# Minibinder design against aphid leucine-rich repeat-containing protein 51

The target is leucine-rich repeat-containing protein 51 from Aphididae.

Target sequence: MKSRKVPFSYKRAKPLDLSFEDLESLEPSSMRALTTGFVSSYRMLGVPAKRDGKYKTASMLLSHNRLTGDLDDIRLLVDKLFRQPDALCWLDLSHNRLTDVSDALLGFPNLSTLYLHHNLLATICVLARINQMPQLRSLTLQNNPLAEYRGYRTVVLAVLRKITRLDFVIVTDSERRLLPPAPLQTFIKN

Starting binder sequence: MSEKRRWEVLEILLKIASEAEKNPDKFKTREEVRAFIRKKFPRFSPEVQAEALRVGVEMLSEN

Co-folded model of the target and the binder:
């Protein structure tokens, strides 16, 4: 089955802004006020919605909350609030308490931009999950424990061969040719 | 080597490399490397820790 194209107007629309909501989880009980029509109108200014309250955007801001990594309900949230849930292409999860990259994010076939900077991602194996995102091209991972190794950019680029921007900086051809230290190369195979 | 084991060894090696960059004189003996691995990665199997020790000592000997 062919994937659905993301409407250009949805890509240009302002993100659904759920930042700074002090969220610890995306469970329905935690989200009730935001999903039953109490989302602040100033956060939604310029995001077109139909009468049923679903938004015509492909972008979501969840930055500056207290999310810990249990994002199992994220698809349910997107289904409830977005006119075309599969159109989600831009997601900001920066400035949270994430310790892992949830399998739930694999449910967004058009996700092309994912911000994860300023979290608690400590294990490099999260790259295996990220590598399963077929459309991902722009990623942030800076200011996570996994980024403490100064060579981490070279390691990330060796694993994630499709990304074109890492930590807000375009990936160059010369960076792609850099090799990690020889002992590490054995463990970085695709 | 399983994919899981490969990622686990890589994680240990990156931590060793980061620590050596911050503290160039920290790892002078194999036993210091072993103690560091045991302290920081007790959740990984003895087989993973042993492989990481062998490769980590090799990596550190190259400066």
């Amino acid at each position: 089955m062919k994937s659905r194209k993301v409407p250009f107007s949805y890509k240009r629309a302002k993100p659904l802004d759920l930042s700074f909501e002090d969220l610890e989880s995306l469970e329905p009980s935690s989200m009730r006020a935001l999903t039953t029509g109490f989302v602040s109108s100033y956060r939604m200014l310029g995001v077109p919605a139909k009468r049923d309250g679903k938004y015509k955007t492909a972008s979501m801001l969840l930055s500056h909350n207290r999310l810990t990594g249990d994002l199992d309900d994220i698809r349910l949230l997107v289904d409830k609030l977005f006119r075309q849930p599969d159109a989600l292409c831009w997601l900001d999860l920066s400035h949270n308490r994430l310790t892992d990259v949830s399998d739930a994010l694999l449910g967004f076939p058009n996700l092309s931009t994912l911000y994860l900077h300023h979290n608690l991602l400590a294990t490099i194996c999260v790259l295996a999950r990220i590598n399963q995102m077929p459309q991902l091209r722009s990623l942030t991972l800076q200011n996570n424990p996994l980024a403490e190794y100064r060579g981490y950019r070279t390691v990330v680029l060796a694993v994630l061969r499709k990304i074109t921007r890492l930590d807000f900086v375009i990936v160059t051809d010369s960076e792609r040719r850099l090799l990690p230290p020889a002992p590490l190369q054995t463990f970085i195979k695709n | 080597m399983s994919e899981k084991r490969r990622w686990e060894v890589l994680e240990i090696l990156l931590k060793i490399a980061s620590e050596a960059e911050k503290n160039p004189d920290k790892f002078k003996t194999r036993e210091e490397v072993r103690a560091f691995i045991r302290k920081k990665f007790p959740r990984f199997s003895p087989e993973v820790q042993a492989e990481a020790l062998r490769v980590g000592v090799e990596m550190l000997s190259e400066n």

All structures here are computed, and every effect on binding is a prediction, not a measurement.

## The start of helix 1

Trial 1 makes Trp7Phe and Glu11Asn in the binder. Trp7 lies against the target's Ile124, Cys125, Leu127, Ala128 and Val159, and Glu11 against its Thr123. The predicted effect is to reduce binding relative to the starting design. The variant has no reliable placement, so its contacts cannot explain the loss.

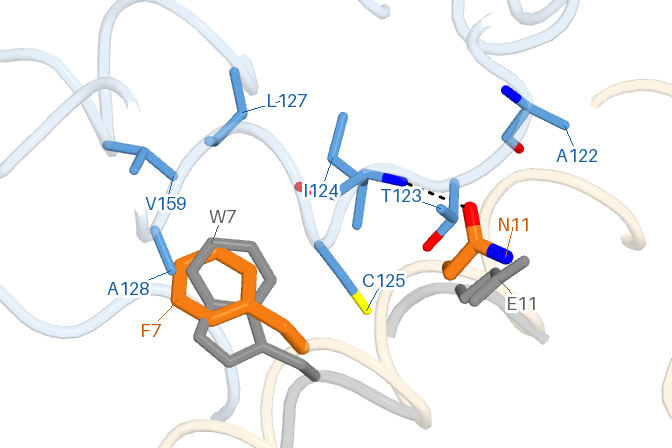
Trp7Phe and Glu11Asn near target Thr123, Ile124 and Val159, with old side chains gray, new ones orange and target residues blue. Only one of the repeated predictions is pictured each time, with dashes for its possible hydrogen bonds; the text follows the consensus of the predictions, so the two can differ.

Trial 2 pairs Trp7Ala, at the same hydrophobic patch, with Ser18Arg, where the serine touches target Tyr149. These make for a much worse predicted binder. Placement is again uncertain, though losing the large indole ring is a plausible cause.

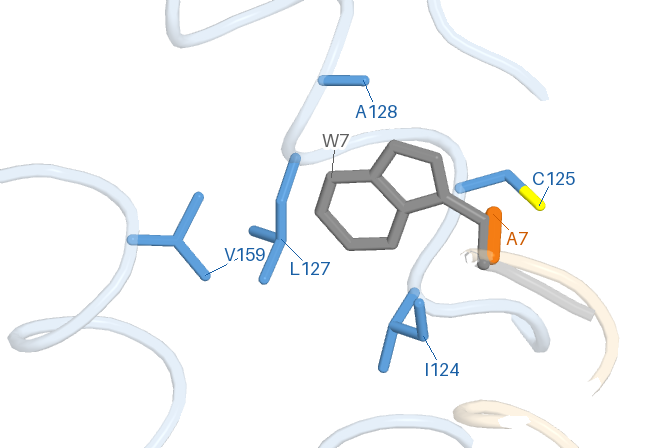
Trp7Ala near target Ile124, Leu127 and Val159.

Trial 3 makes Arg6His and Glu62Met. Arg6 rests on target Phe187, while Glu62, in helix 3, grazes target Pro183. Under these mutations, predicted binding is essentially unaffected, and neither is kept. His6 still meets Phe187 and Met62 has no lasting contact, suggesting that neither original charge is essential.

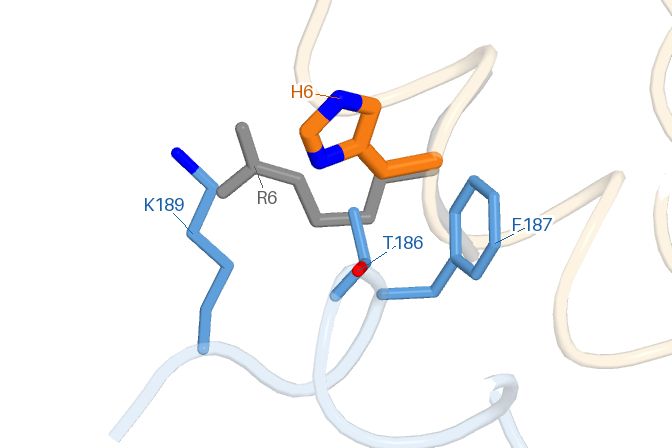
Arg6His near target Thr186, Phe187 and Lys189.

## Helix 3 and the target's prolines

Trial 4 combines Lys39Glu, away from the interface in helix 2, with Met59Leu, where the methionine contacts target Pro183 and Leu184. For predicted binding, the pair is highly beneficial, and this becomes the best design so far. Leu59 also reaches target Pro181, and binder Ser18 now touches target Glu148. Branched leucine may fit this nonpolar surface better, although Glu39 could contribute without touching the target.

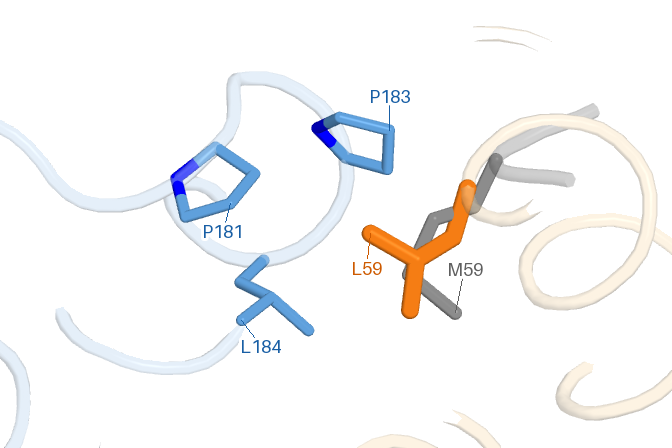
Met59Leu near target Pro181, Pro183 and Leu184.

Trial 5 makes Leu59Asp and Glu62Val. Leu59 covers target Pro181, Pro183 and Leu184, and Glu62 now leans on Pro183. The modelled effect is to reduce binding sharply. Neither new residue holds a contact, and the binder shifts on the target. A short, charged aspartate is probably a poor match for this hydrophobic surface.

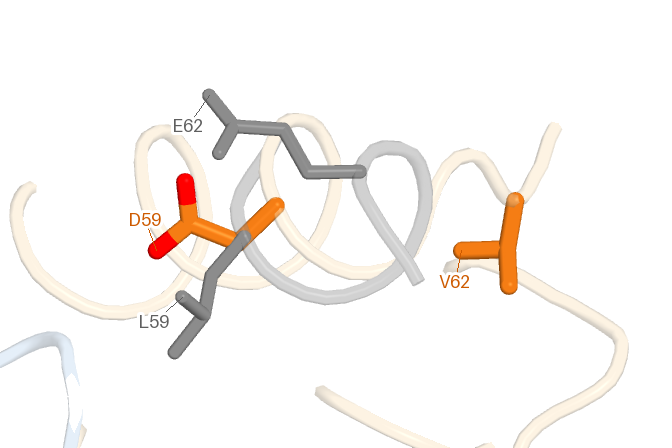
Leu59Asp and Glu62Val, with the old binder laid onto the new pose and no target residue near enough to draw.

## Helix 1 and the Tyr149 loop

Trial 6 makes Glu11Asp and Lys15Arg. Glu11 touches target Thr123, and Lys15 forms a salt bridge with target Glu148. The result is an essentially unchanged predicted binder, which is not carried forward. Asp11 adds a hydrogen bond to the backbone of target Ile124, while Arg15 loses the salt bridge. The changes may cancel, or both may matter little.

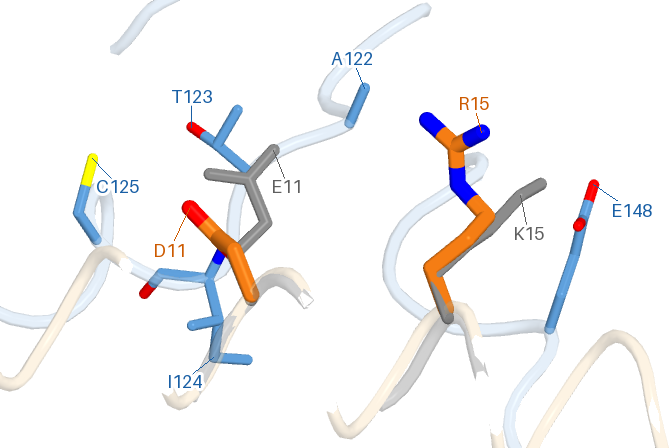
Glu11Asp and Lys15Arg near target Thr123, Ile124 and Glu148.

Trial 7 combines Trp7Phe, on the target's Ile124 patch, with Ala17Tyr, where the alanine touches target Tyr149. Under this pair, predicted binding is much worse. Phe7 keeps most of tryptophan's partners and Tyr17 reaches target Arg150 and Pro181, but binder Lys15 and Ser18 lose their hold on target Glu148, and Ser18 leaves Tyr149. The smaller ring may cover the patch less well, though either mutation could be responsible.

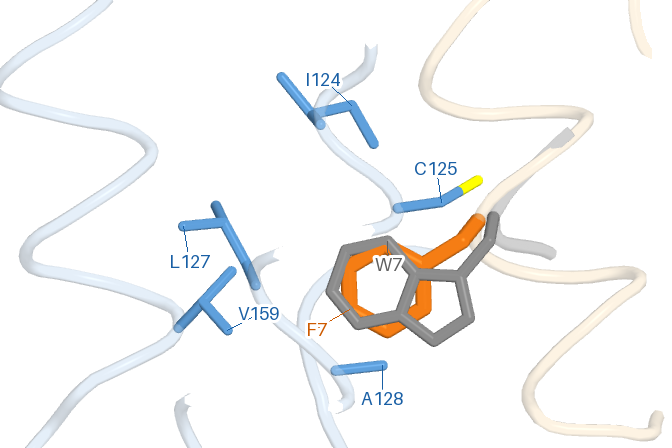
Trp7Phe near target Ile124, Cys125, Ala128 and Val159.

Trial 8 makes Leu14Ile and Glu21Arg. Leu14 sits against target Ile124 and Tyr149, while Glu21 touches Tyr149 and hydrogen-bonds to the backbone of target Arg150. For predicted binding, the pair is very harmful. Ile14 keeps the same partners, but Arg21 loses Tyr149 and the hydrogen bond, and binder Lys15 and Ser18 again lose contacts. Placing a positive charge beside Arg150 may be the problem.

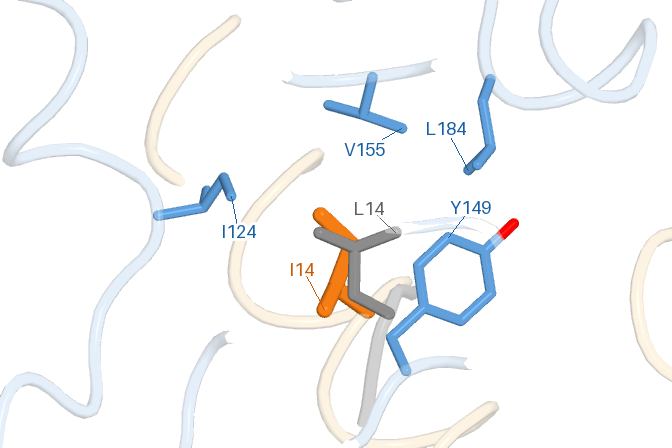
Leu14Ile near target Ile124, Tyr149, Val155 and Leu184.

Trial 9 pairs Ala17Tyr with Ser18Thr. Both old residues touch target Tyr149, and Ser18 also meets target Glu148. The predicted effect is to improve binding, making this the best design so far. Tyr17 spans target Arg150, Pro181 and Leu184, and Thr18 hydrogen-bonds to the Arg150 backbone. Binder Glu11 gains hydrogen bonds to Tyr149 and the Ile124 backbone. These gains apparently outweigh losing the Lys15 salt bridge and Glu21's backbone bond. Tyr17 can therefore be accommodated, so trial 7 may have suffered from Phe7 or from lacking Thr18.

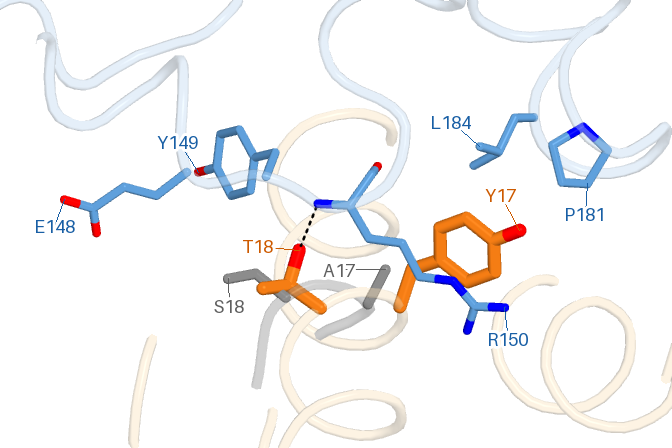
Ser18Thr and Ala17Tyr near target Tyr149, Arg150, Pro181 and Leu184.

## Where helices 1 and 3 meet the target

Trial 10 makes Tyr17Gln and Val55Trp. Tyr17 spans target Arg150, Pro181 and Leu184, while Val55 touches target Pro183 and Phe187. These make for a worse predicted binder. Gln17 hydrogen-bonds to the Arg150 backbone but gives up Pro181 and Leu184, and Trp55 adds target Thr186. Lost ring packing at 17 or excess bulk at 55 could be the cause.

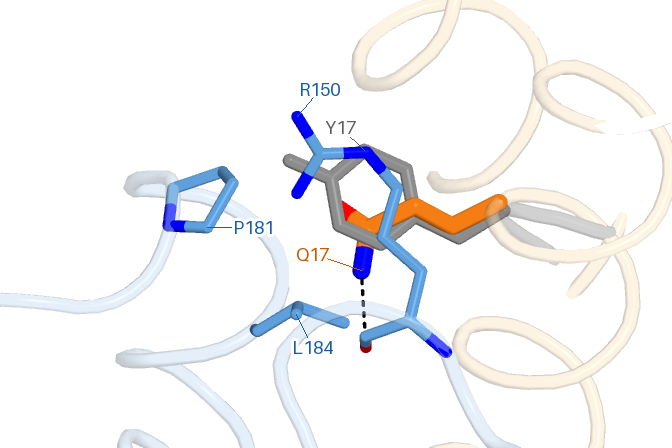
Tyr17Gln near target Arg150, Pro181 and Leu184.

Trial 11 makes Tyr17Ala and Leu59Met, restoring the starting residues at two positions that both contact target Pro181 and Leu184. Under these mutations, predicted binding is much worse. Ala17 only brushes target Arg150, and Met59 keeps Pro183 and Leu184. Neither reaches Pro181, which suggests that covering this proline is valuable.

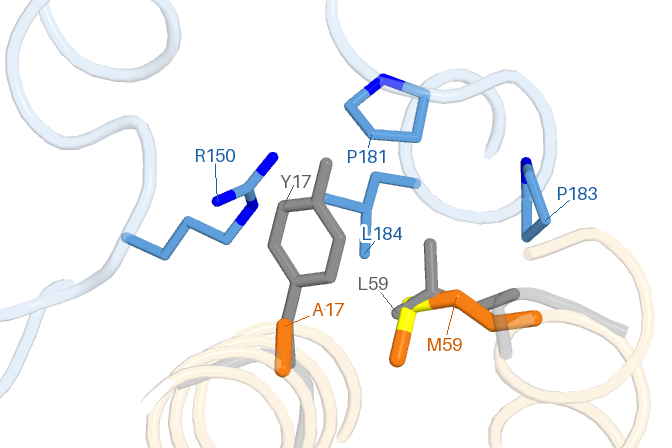
Leu59Met and Tyr17Ala near target Arg150, Pro181, Pro183 and Leu184.

Trial 12 makes Thr18Trp and Glu51Met. Thr18 touches target Tyr149 and bonds to the Arg150 backbone, while Glu51, in helix 3, rests on target Phe187. For modelled binding, the pair is strongly detrimental. Met51 keeps Phe187, but Trp18 hydrogen-bonds to the target's Glu148 backbone instead, and binder Glu11 and Lys15 lose Tyr149. The bulky ring may disturb the fit around that tyrosine.

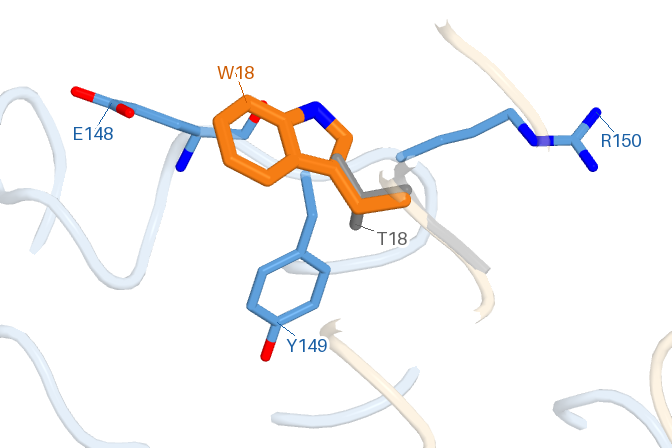
Thr18Trp near target Glu148, Tyr149 and Arg150.

## The nonpolar face of helix 1

Trial 13 makes Leu10Asp and Leu14Gln. Both leucines contact target Ile124, with Leu10 also meeting Phe187 and Ile188, and Leu14 meeting Tyr149. The predicted effect is to reduce binding greatly. No dependable pose emerges, probably because polar groups are costly to bury against these hydrophobic residues.

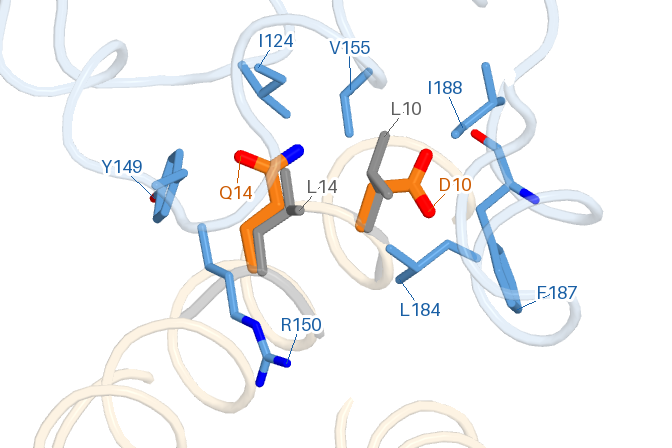
Leu14Gln and Leu10Asp laid onto the earlier design's pose, near target Ile124, Tyr149, Phe187 and Ile188.

Trial 14 makes Trp7Arg and Tyr17Ala, replacing the rings that cover the target's Ile124 patch and its Arg150 and Pro181. These make for a far worse predicted binder. Its position on the target is uncertain, but removing aromatic packing at two separate sites is a likely reason.

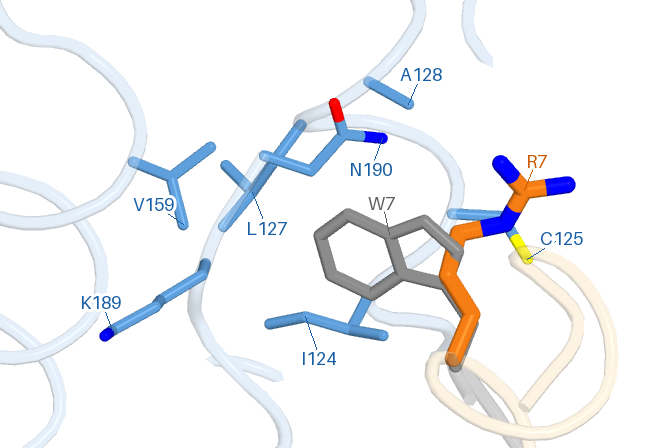
Trp7Arg near target Ile124, Leu127, Ala128 and Val159.

## Around the target's Pro181 and Phe187

Trial 15 makes Leu59Glu and Glu62His. Both old residues touch target Pro183, and Leu59 also covers Pro181 and Leu184. Under this pair, predicted binding is much worse. Glu59 keeps only Pro183, His62 has no stable contact, and binder Tyr17 loses target Arg150 and Pro181. As with aspartate, an acid at 59 seems ill suited to this surface.

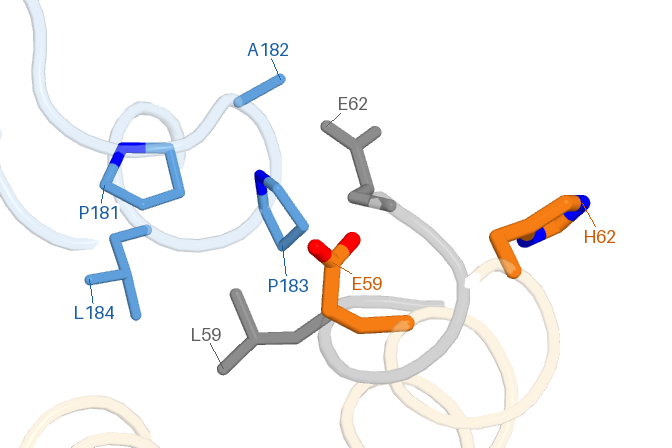
Leu59Glu and Glu62His near target Pro181, Pro183 and Leu184.

Trial 16 makes Val55Ala and Val57Leu. Val55 touches target Pro183 and Phe187, whereas Val57 has no regular target contact. For predicted binding, the pair is beneficial, and it becomes the best design so far. Ala55 keeps only Phe187 and Leu57 stays off the interface, while binder Leu10 and Leu14 gain target Leu184. Those gains also appeared in trial 10, so contacts alone do not explain the result. Both new residues favor helices more than valine does, which may help.

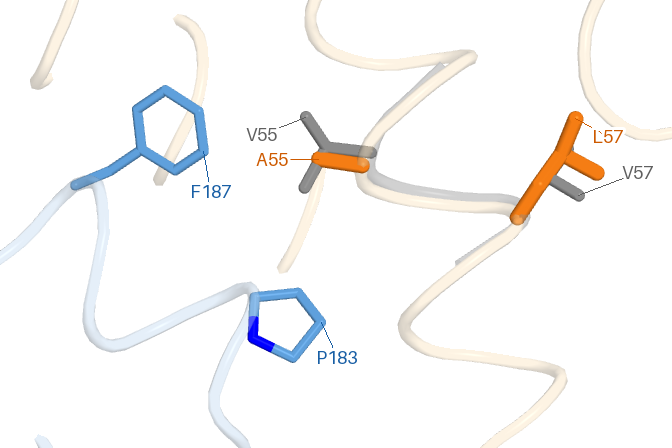
Val55Ala near target Pro183 and Phe187.

Trial 17 makes Tyr17Arg and Glu51Leu. Tyr17 contacts target Arg150, Pro181 and Leu184, and Glu51 contacts target Phe187. The predicted effect is to reduce binding. Arg17 bonds to the Arg150 backbone but loses Leu184 and brings like charges together. Binder Glu21 loses a salt bridge with Arg150, and Leu51 leaves Phe187. Charge repulsion is a plausible contributor.

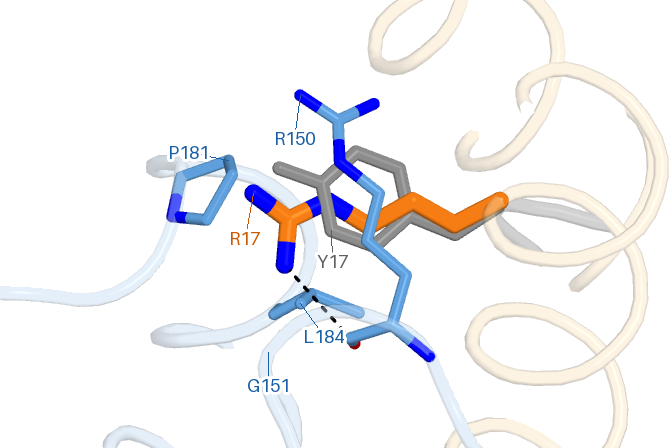
Tyr17Arg near target Arg150, Pro181 and Leu184.

## What the target wants from a binder

The best design overall comes from trial 16 and carries Ala17Tyr, Ser18Thr, Lys39Glu, Val55Ala, Val57Leu and Met59Leu. It has a confidently modelled interface and is predicted to bind far better than the starting design.

Final binder sequence: MSEKRRWEVLEILLKIYTEAEKNPDKFKTREEVRAFIREKFPRFSPEVQAEALRAGLELLSEN

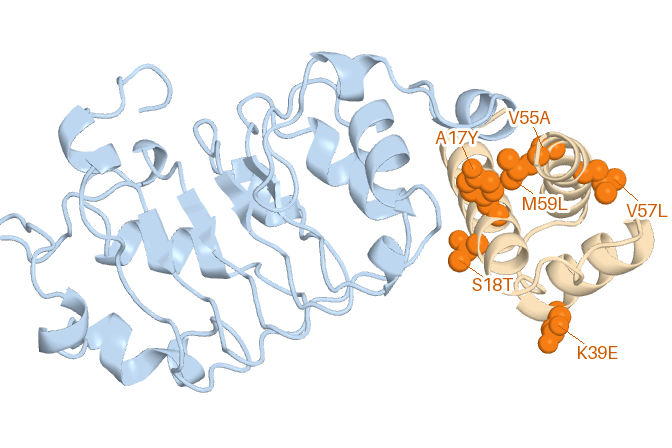
The final complex, with the target pale blue, the binder pale orange and side chains that differ from the start as orange spheres.

Because mutations were made in pairs, preferences at single positions are inferences. The predictions favor a nonpolar face on binder helix 1, with tryptophan at 7 on the target's Ile124 patch and leucines at 10 and 14 between target Ile124 and Leu184. They also favor tyrosine at 17 and leucine at 59, which together cover target Pro181 and Leu184.

Along the target's Tyr149 and Arg150, the favored binder residues are polar: an acid at 11, a small threonine at 18 and glutamate at 21. In helix 3, alanine at 55 is enough against target Phe187.

The predictions argue against replacing binder Trp7, putting polar groups at 10 and 14 or acids at 59, adding much bulk at 18 or 55, and placing positive charge next to target Arg150.